# Shaping a helical minibinder to a TIR domain-containing protein

The target, a TIR domain-containing protein from Methylacidimicrobium: MWFQQEECPADDEELGRVLLSWLTRKPEELPLESFCEEGGWPGPWEGHVDEIRRSCDRVVAVVSVSFEERVSACCDLGSAKEELGYHGIPRYGRLEIAIDSRTGDRTVRPLP

The starting design, an 87-residue minibinder: SRRRRKLRNRLGNLFHEAKHAERLSRSELSESFAAFARAIRELIGSENEVARRLVALLERMAERGSVSPEEYEEMIRLGRELVREVN

Folding the sequences together gives this model.
Amino acid sequence: MWFQQEECPADDEELGRVLLSWLTRKPEELPLESFCEEGGWPGPWEGHVDEIRRSCDRVVAVVSVSFEERVSACCDLGSAKEELGYHGIPRYGRLEIAIDSRTGDRTVRPLP
Amino acid sequence: SRRRRKLRNRLGNLFHEAKHAERLSRSELSESFAAFARAIRELIGSENEVARRLVALLERMAERGSVSPEEYEEMIRLGRELVREVN
């Protein structure tokens, strides 16, 4: 990861693109289910970087995400009719991504 | 209850993905099953034995990146049992 090589893009737009690309590689690890108020599951997401804050030892980004929460069947679990019960609920959320500049370690947490 | 409703919706999505597992790569399945295991653990906690068994099954499926017919049937059984236990 580029942080582990001790180089960080100085341009915030370039850093934002790198962060979004990085997040896209492991979409199932994003805590998007935290924004699923009905217990459903997040579909494909889109997002943009709202803010980047830099310090000597870390980078903190705020990313807005949007997706549809898939609410599964209203019927018996595992029935043939489960396919008929899916629909989408539009959801929005913000994530805080903190990256240790020395190790490249990241944490992702949902914001209120 | 609200928690039971949320669990039912989450399990429905899990069952749908597992039913159509051939549409996904090994790595996509691994990531998906791991994400469901995490989400169920967070929703129900570790105190429920049925939830622990379901999460353990999902973690094994995630490690392999696949689901066998026998695992699919067990996942359904455990999920239905868990819904009956949660209030």

The site includes the target's acidic E28, E33 and E38, a loop running through G39 and W41, and a second loop containing L77. The starting binder meets it mainly with helices 1 and 2. All structures and effects on binding come from computation and are best read as plausible estimates, since none is measured. Each trial makes substitutions in the template, the best design so far, and is compared with it.

## Helices 1 and 2 around target W41

Trial 1, E31R/F36L/A39T, makes predicted binding much weaker. In the template, binder E31 lies against target E28, F36 against target W41, and A39 against target E33 and W41. The variant has no reliable placement on the target. A smaller side chain at 36 or a branched one at 39 may spoil the fit around the tryptophan, but the effects cannot be separated.

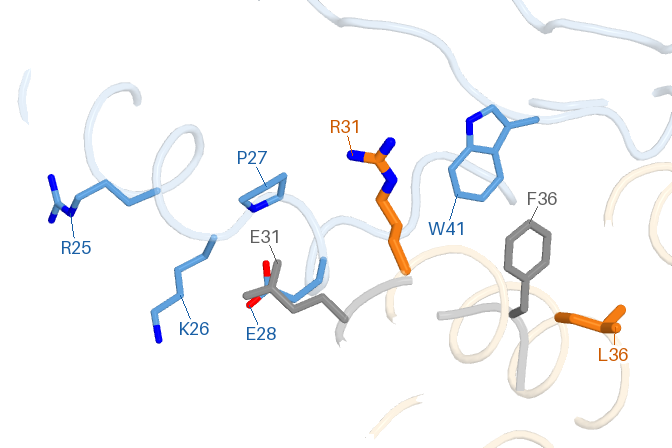
E31R and F36L near target P27, E28 and W41, with old side chains in gray, new ones in orange and target residues in blue. Each close-up shows one of several predicted models, with close polar atoms joined by dashes; a bond that most other predictions lack is treated as absent in the text.

With K19R/E42A, trial 2 gives stronger predicted binding. Binder K19 only grazes target E82 and E83, whereas R19 forms a salt bridge with E82. Binder E42 sits near target E33, another negative charge, and alanine removes that pairing without making a lasting contact. Added attraction and reduced repulsion are both plausible causes. This variant becomes the template.

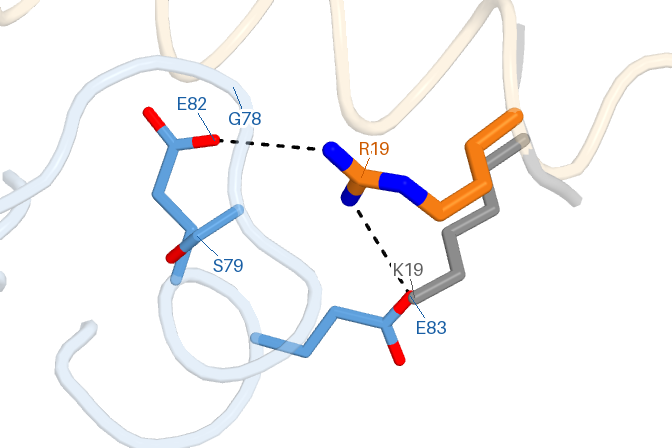
K19R beside target E82 and E83.

Trial 3 introduces F15A/E17F/L24F, and predicted binding is stronger. Binder A15 keeps the contact with target L77 but gives up G78. Positions 17 and 24, previously uninvolved, now place phenylalanines against target W41 and L84, respectively. Such rings suit broad nonpolar surfaces because they shield them from water.

The binder also shifts: its R5 and K6 lose their contacts around target E38, while its R10 and N13 gain hydrogen bonds to the target backbone. The benefit belongs to the set as a whole, and all three substitutions are carried forward.

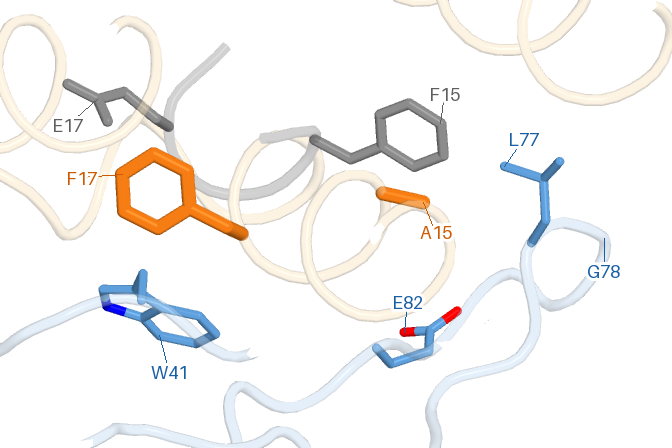
F15A and E17F with target W41, L77 and G78.

## The acidic patch and its neighboring loops

For R10N/R38M/A39Y in trial 4, predicted binding is far weaker. Binder R10 normally donates hydrogen bonds to the backbone of target E33, C36 and G40. Binder R38 does likewise at target E28 and L30 and forms a salt bridge with E33, which binder A39 just brushes. The variant finds no dependable pose. Removing two positive charges beside an acidic surface is a likely cause, though the bulky tyrosine could also interfere.

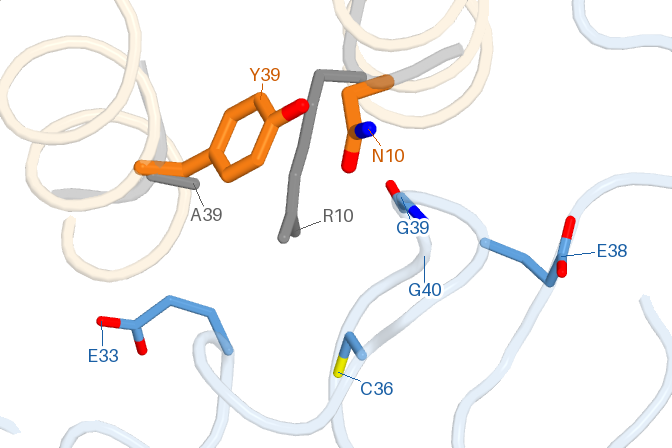
R10N and A39Y laid onto the template's pose, near target E33, C36, G39 and G40.

Trial 5, F17L/F24L, weakens predicted binding. The binder's leucines still reach target W41 and L84, but binder S32 loses contact with W41. Hydrophobicity alone seems insufficient: at one or both positions, a flat ring probably covers the surface better.

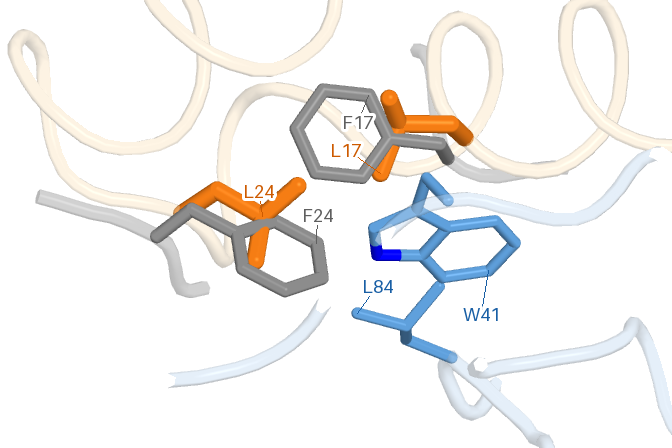
F17L and F24L beside target W41 and L84.

G12V/F24Y leaves predicted binding about the same in trial 6. Binder V12 rests against target C75, D76 and L77, which glycine scarcely reaches. Binder Y24, however, loses the phenylalanine's contact with target L84, and binder H16 trades its contacts with target L84 and G85 for a hydrogen bond to S72. Gains and losses may cancel, and the template is retained.

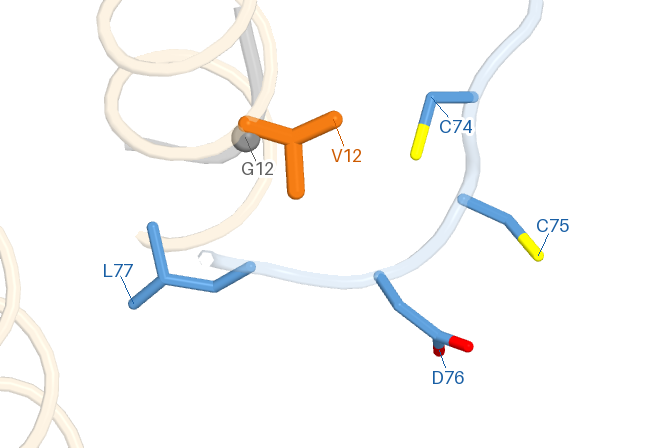
G12V next to target C75, D76 and L77.

In trial 7, H20A/R38E gives much weaker predicted binding. Binder H20 hydrogen-bonds to the backbone of target K81 and lies along E82, E83 and L84, a role too extensive for alanine. At binder position 38, glutamate replaces the salt-bridge partner of target E33 with a like charge. Either change could explain why the complex is no longer modelled with confidence.

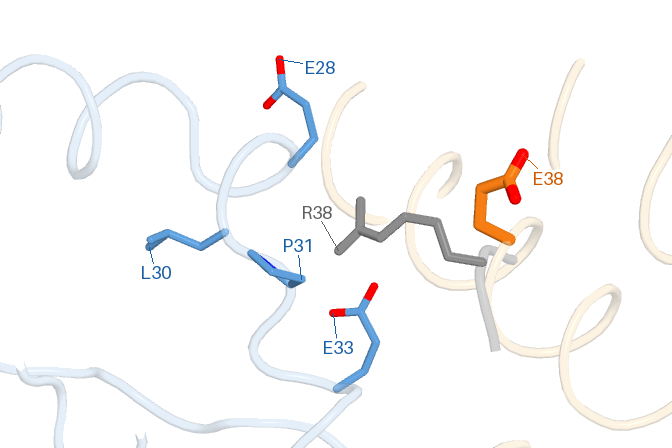
R38E among target E28, L30, P31 and E33.

Predicted binding is weaker with R8W/R10M, trial 8. Binder R8 hardly reaches target C75, while W8 settles against D76 and L77. Binder M10 keeps the contact with target G39 but lacks arginine's backbone hydrogen bonds. The added nonpolar contact apparently fails to compensate, although a pose survives without R10.

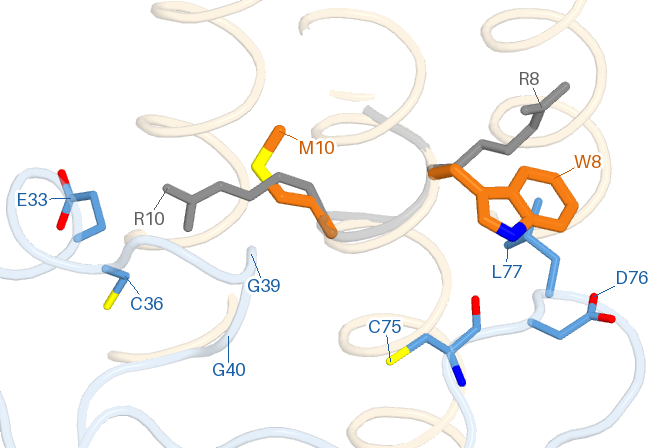
R8W and R10M with target E33, C36, G39, G40, D76 and L77.

Trial 9 combines F17E/A35R and sharply weakens predicted binding, leaving no trustworthy pose. Glutamate removes the binder ring that covers target W41. Binder A35 sits directly against target E33, where arginine might offer a complementary charge but may simply be too large.

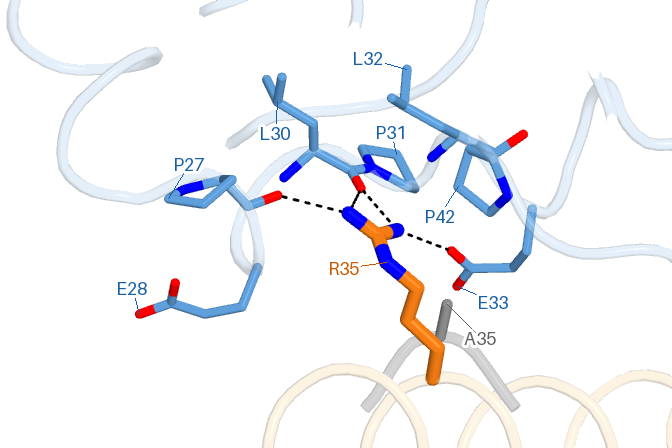
A35R near target P31, L32, E33 and P42.

After R10A/F24L/S32K in trial 10, predicted binding is again far weaker. The binder loses the hydrogen-bonding side chain of R10 and the ring against target L84, while a long, charged lysine replaces the small serine beside target W41. With no credible placement for the variant, the cost cannot be assigned to one position.

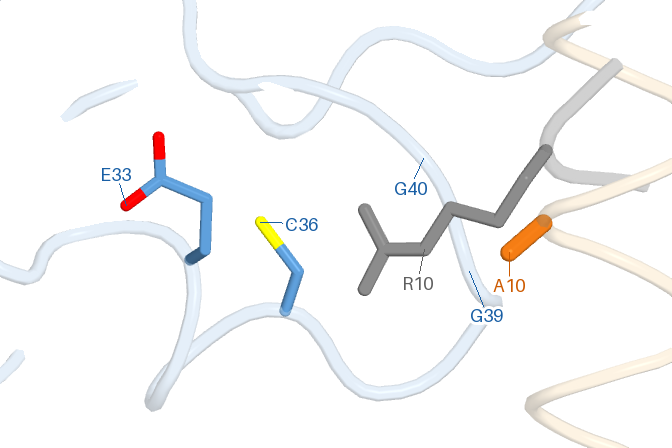
R10A beside target E33, C36, G39 and G40.

Trial 11 tests N13H/F24Q, for which predicted binding is much weaker and the pose uncertain. Binder N13 nestles against target G39, G40 and W41 and hydrogen-bonds to the backbone of G39 and S72. Histidine is also polar, but its ring may not fit the same geometry. Glutamine at binder position 24 also offers a less hydrophobic partner to target L84.

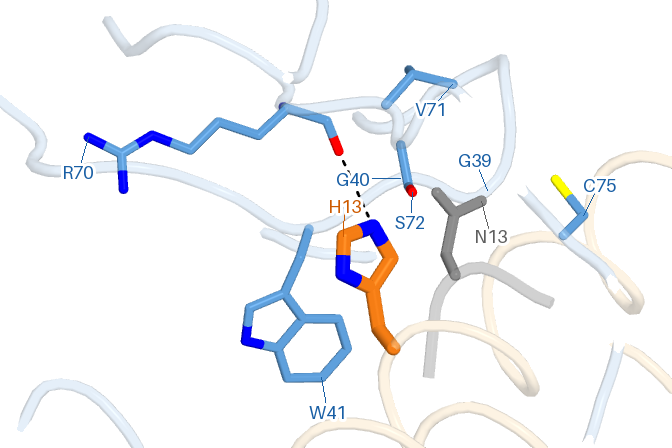
N13H among target G39, G40, W41 and S72.

## Helix 2 and the target's prolines

R19K/E31M strengthens predicted binding in trial 12. By now binder R19 only skims target K81 and E82, and the restored lysine makes no steady contact in this model. Binder E31 touches target P27, whereas M31 extends across P27, L30 and P42. A flexible, nonpolar side chain suits this hydrophobic cluster, making methionine the likelier source of the gain. Both substitutions enter the template.

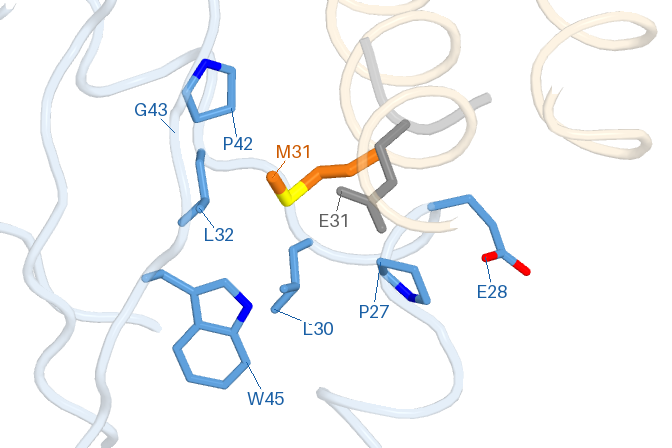
E31M with target P27, L30, P42 and W45.

In trial 13, S32G/I44V yields stronger predicted binding. Glycine gives up the contact of binder S32 with target W41, and binder position 44 has no lasting target contact before or after. These local changes do not explain the result. However, binder M31 now also reaches target W45, and binder A35 meets target P42, suggesting that helix 2 seats more closely. The variant becomes the template.

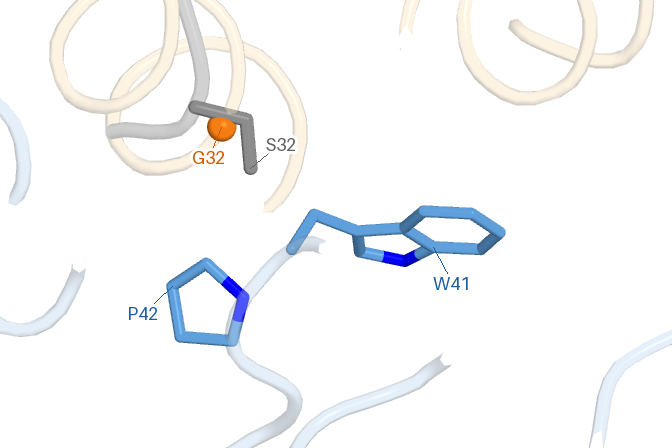
S32G beside target W41 and P42.

Predicted binding becomes much weaker with A15L/M31E in trial 14. Binder L15 touches target L77, as alanine does. Binder E31 keeps only target P27, losing L30, P42 and W45, which is consistent with a charge being poorly suited to this cluster. Binder H16 and H20 also lose contacts with target L84 and K81, respectively, so the larger residue at 15 may share responsibility.

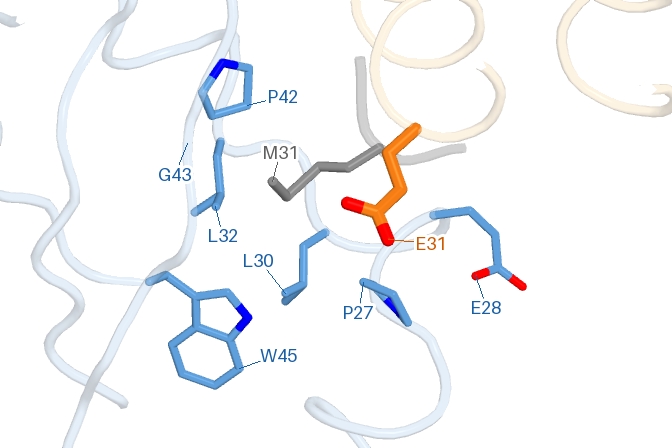
M31E facing target P27, L30, P42 and W45.

Trial 15, F17E/M31E, also gives far weaker predicted binding, this time without a convincing pose. The binder's nonpolar contacts with target W41 and with the proline cluster are both replaced by carboxylates. Burying these is costly, and they add negative charge near an already acidic target.

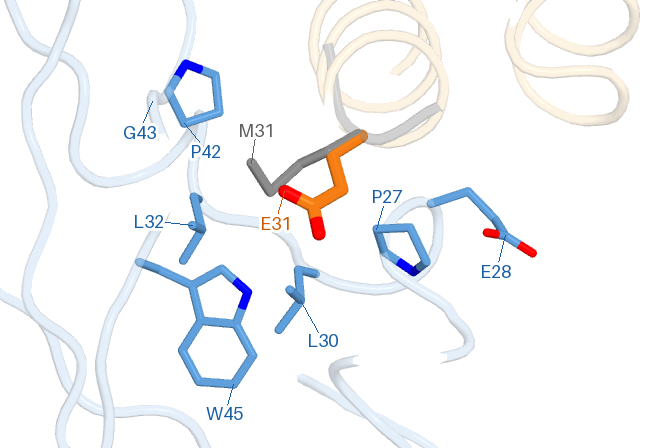
M31E laid onto the template's pose, near target P27, L30, P42 and W45.

With A35S/A39L in trial 16, predicted binding is essentially unchanged. Binder S35 keeps alanine's contacts with target E33 and P42 and adds a hydrogen bond to E33. Binder L39 leans on E33, which alanine only brushes. An exposed hydrogen bond often gains little because it replaces one to water, which may apply here. The template stays.

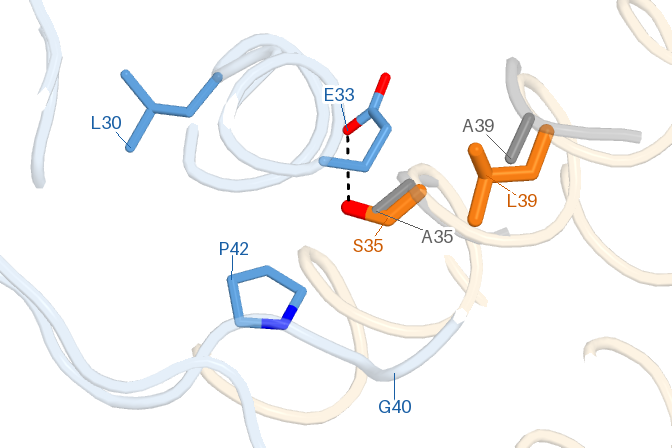
A35S and A39L near target E33 and P42.

Trial 17, N13L/R38K, greatly weakens predicted binding, and no reliable pose emerges. Leucine cannot make the side-chain hydrogen bonds of binder N13 to target G39 and S72. Lysine preserves the charge of binder R38, but lacks the broad guanidinium group that can engage target E28, L30 and E33 together. Either loss could matter.

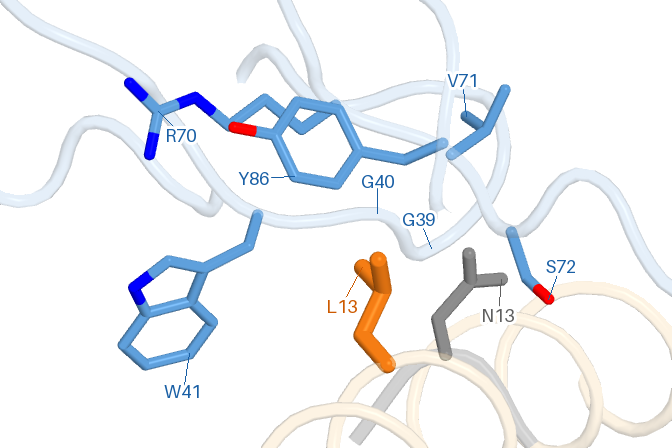
N13L among target G39, G40, W41 and S72.

For S30R/M31F/R80K in trial 18, predicted binding is weaker. Binder R30 forms a salt bridge with target E28, which serine barely approaches, and binder K80 keeps the contact with target L77. Binder F31 retains target P27 and P42 and adds L32, but loses L30 and W45. A rigid ring may follow this surface less well than methionine, though that change is not tested alone.

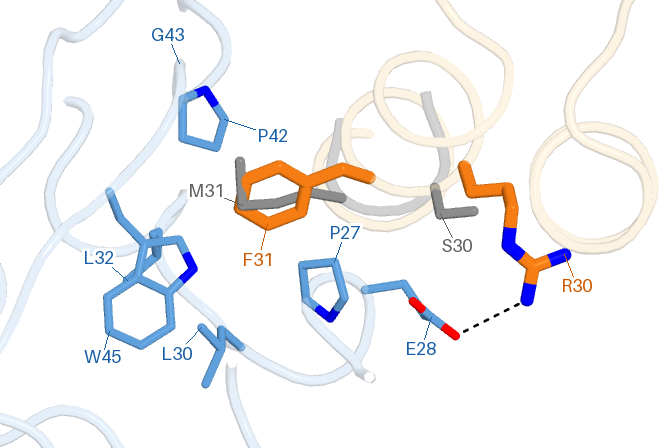
S30R and M31F with target P27, E28, L30, L32, P42 and W45.

## The interface as a whole

The best design is the template from trial 13: SRRRRKLRNRLGNLAHFAKHAERFSRSELSMGFAAFARAIRALVGSENEVARRLVALLERMAERGSVSPEEYEEMIRLGRELVREVN

It differs from the start by F15A/E17F/L24F/E31M/S32G/E42A/I44V. Its predicted binding is much stronger, and its interface is modelled with confidence. In this model binder K19 does form a salt bridge with target E82, a contact that varies along the series.

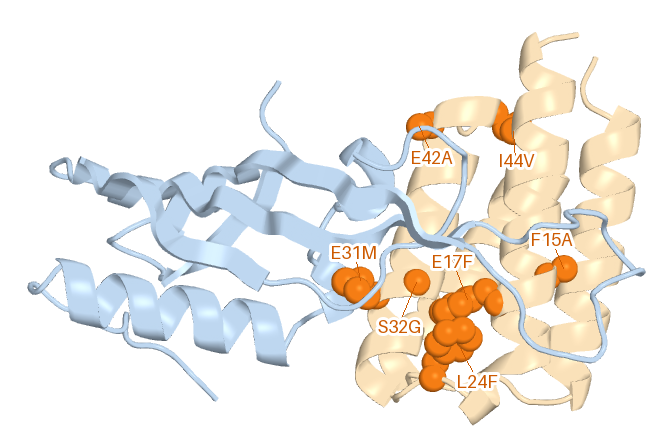
The final complex, with the target in pale blue, the binder in pale orange and side chains that differ from the start as orange spheres.

The predictions favor nonpolar cover for the target's hydrophobic patches: phenylalanine at binder positions 17 and 24 against target W41 and L84, F36 retained beside W41, and flexible methionine at 31 across target P27, L30, P42 and W45. They also favor keeping the binder's polar contacts to the target backbone: N13 at G39 and S72, H16 at G85, H20 at K81, R10 along the loop around G39, and R38 at E28 and L30, with its salt bridge to E33.

Small residues appear to suit binder positions 15, 32 and 35. The predictions disfavor acidic side chains at binder positions 17, 31, 38 and probably 42, and give no support to adding contacts at the expense of established ones. Because every trial combines substitutions, these preferences are inferences about individual positions.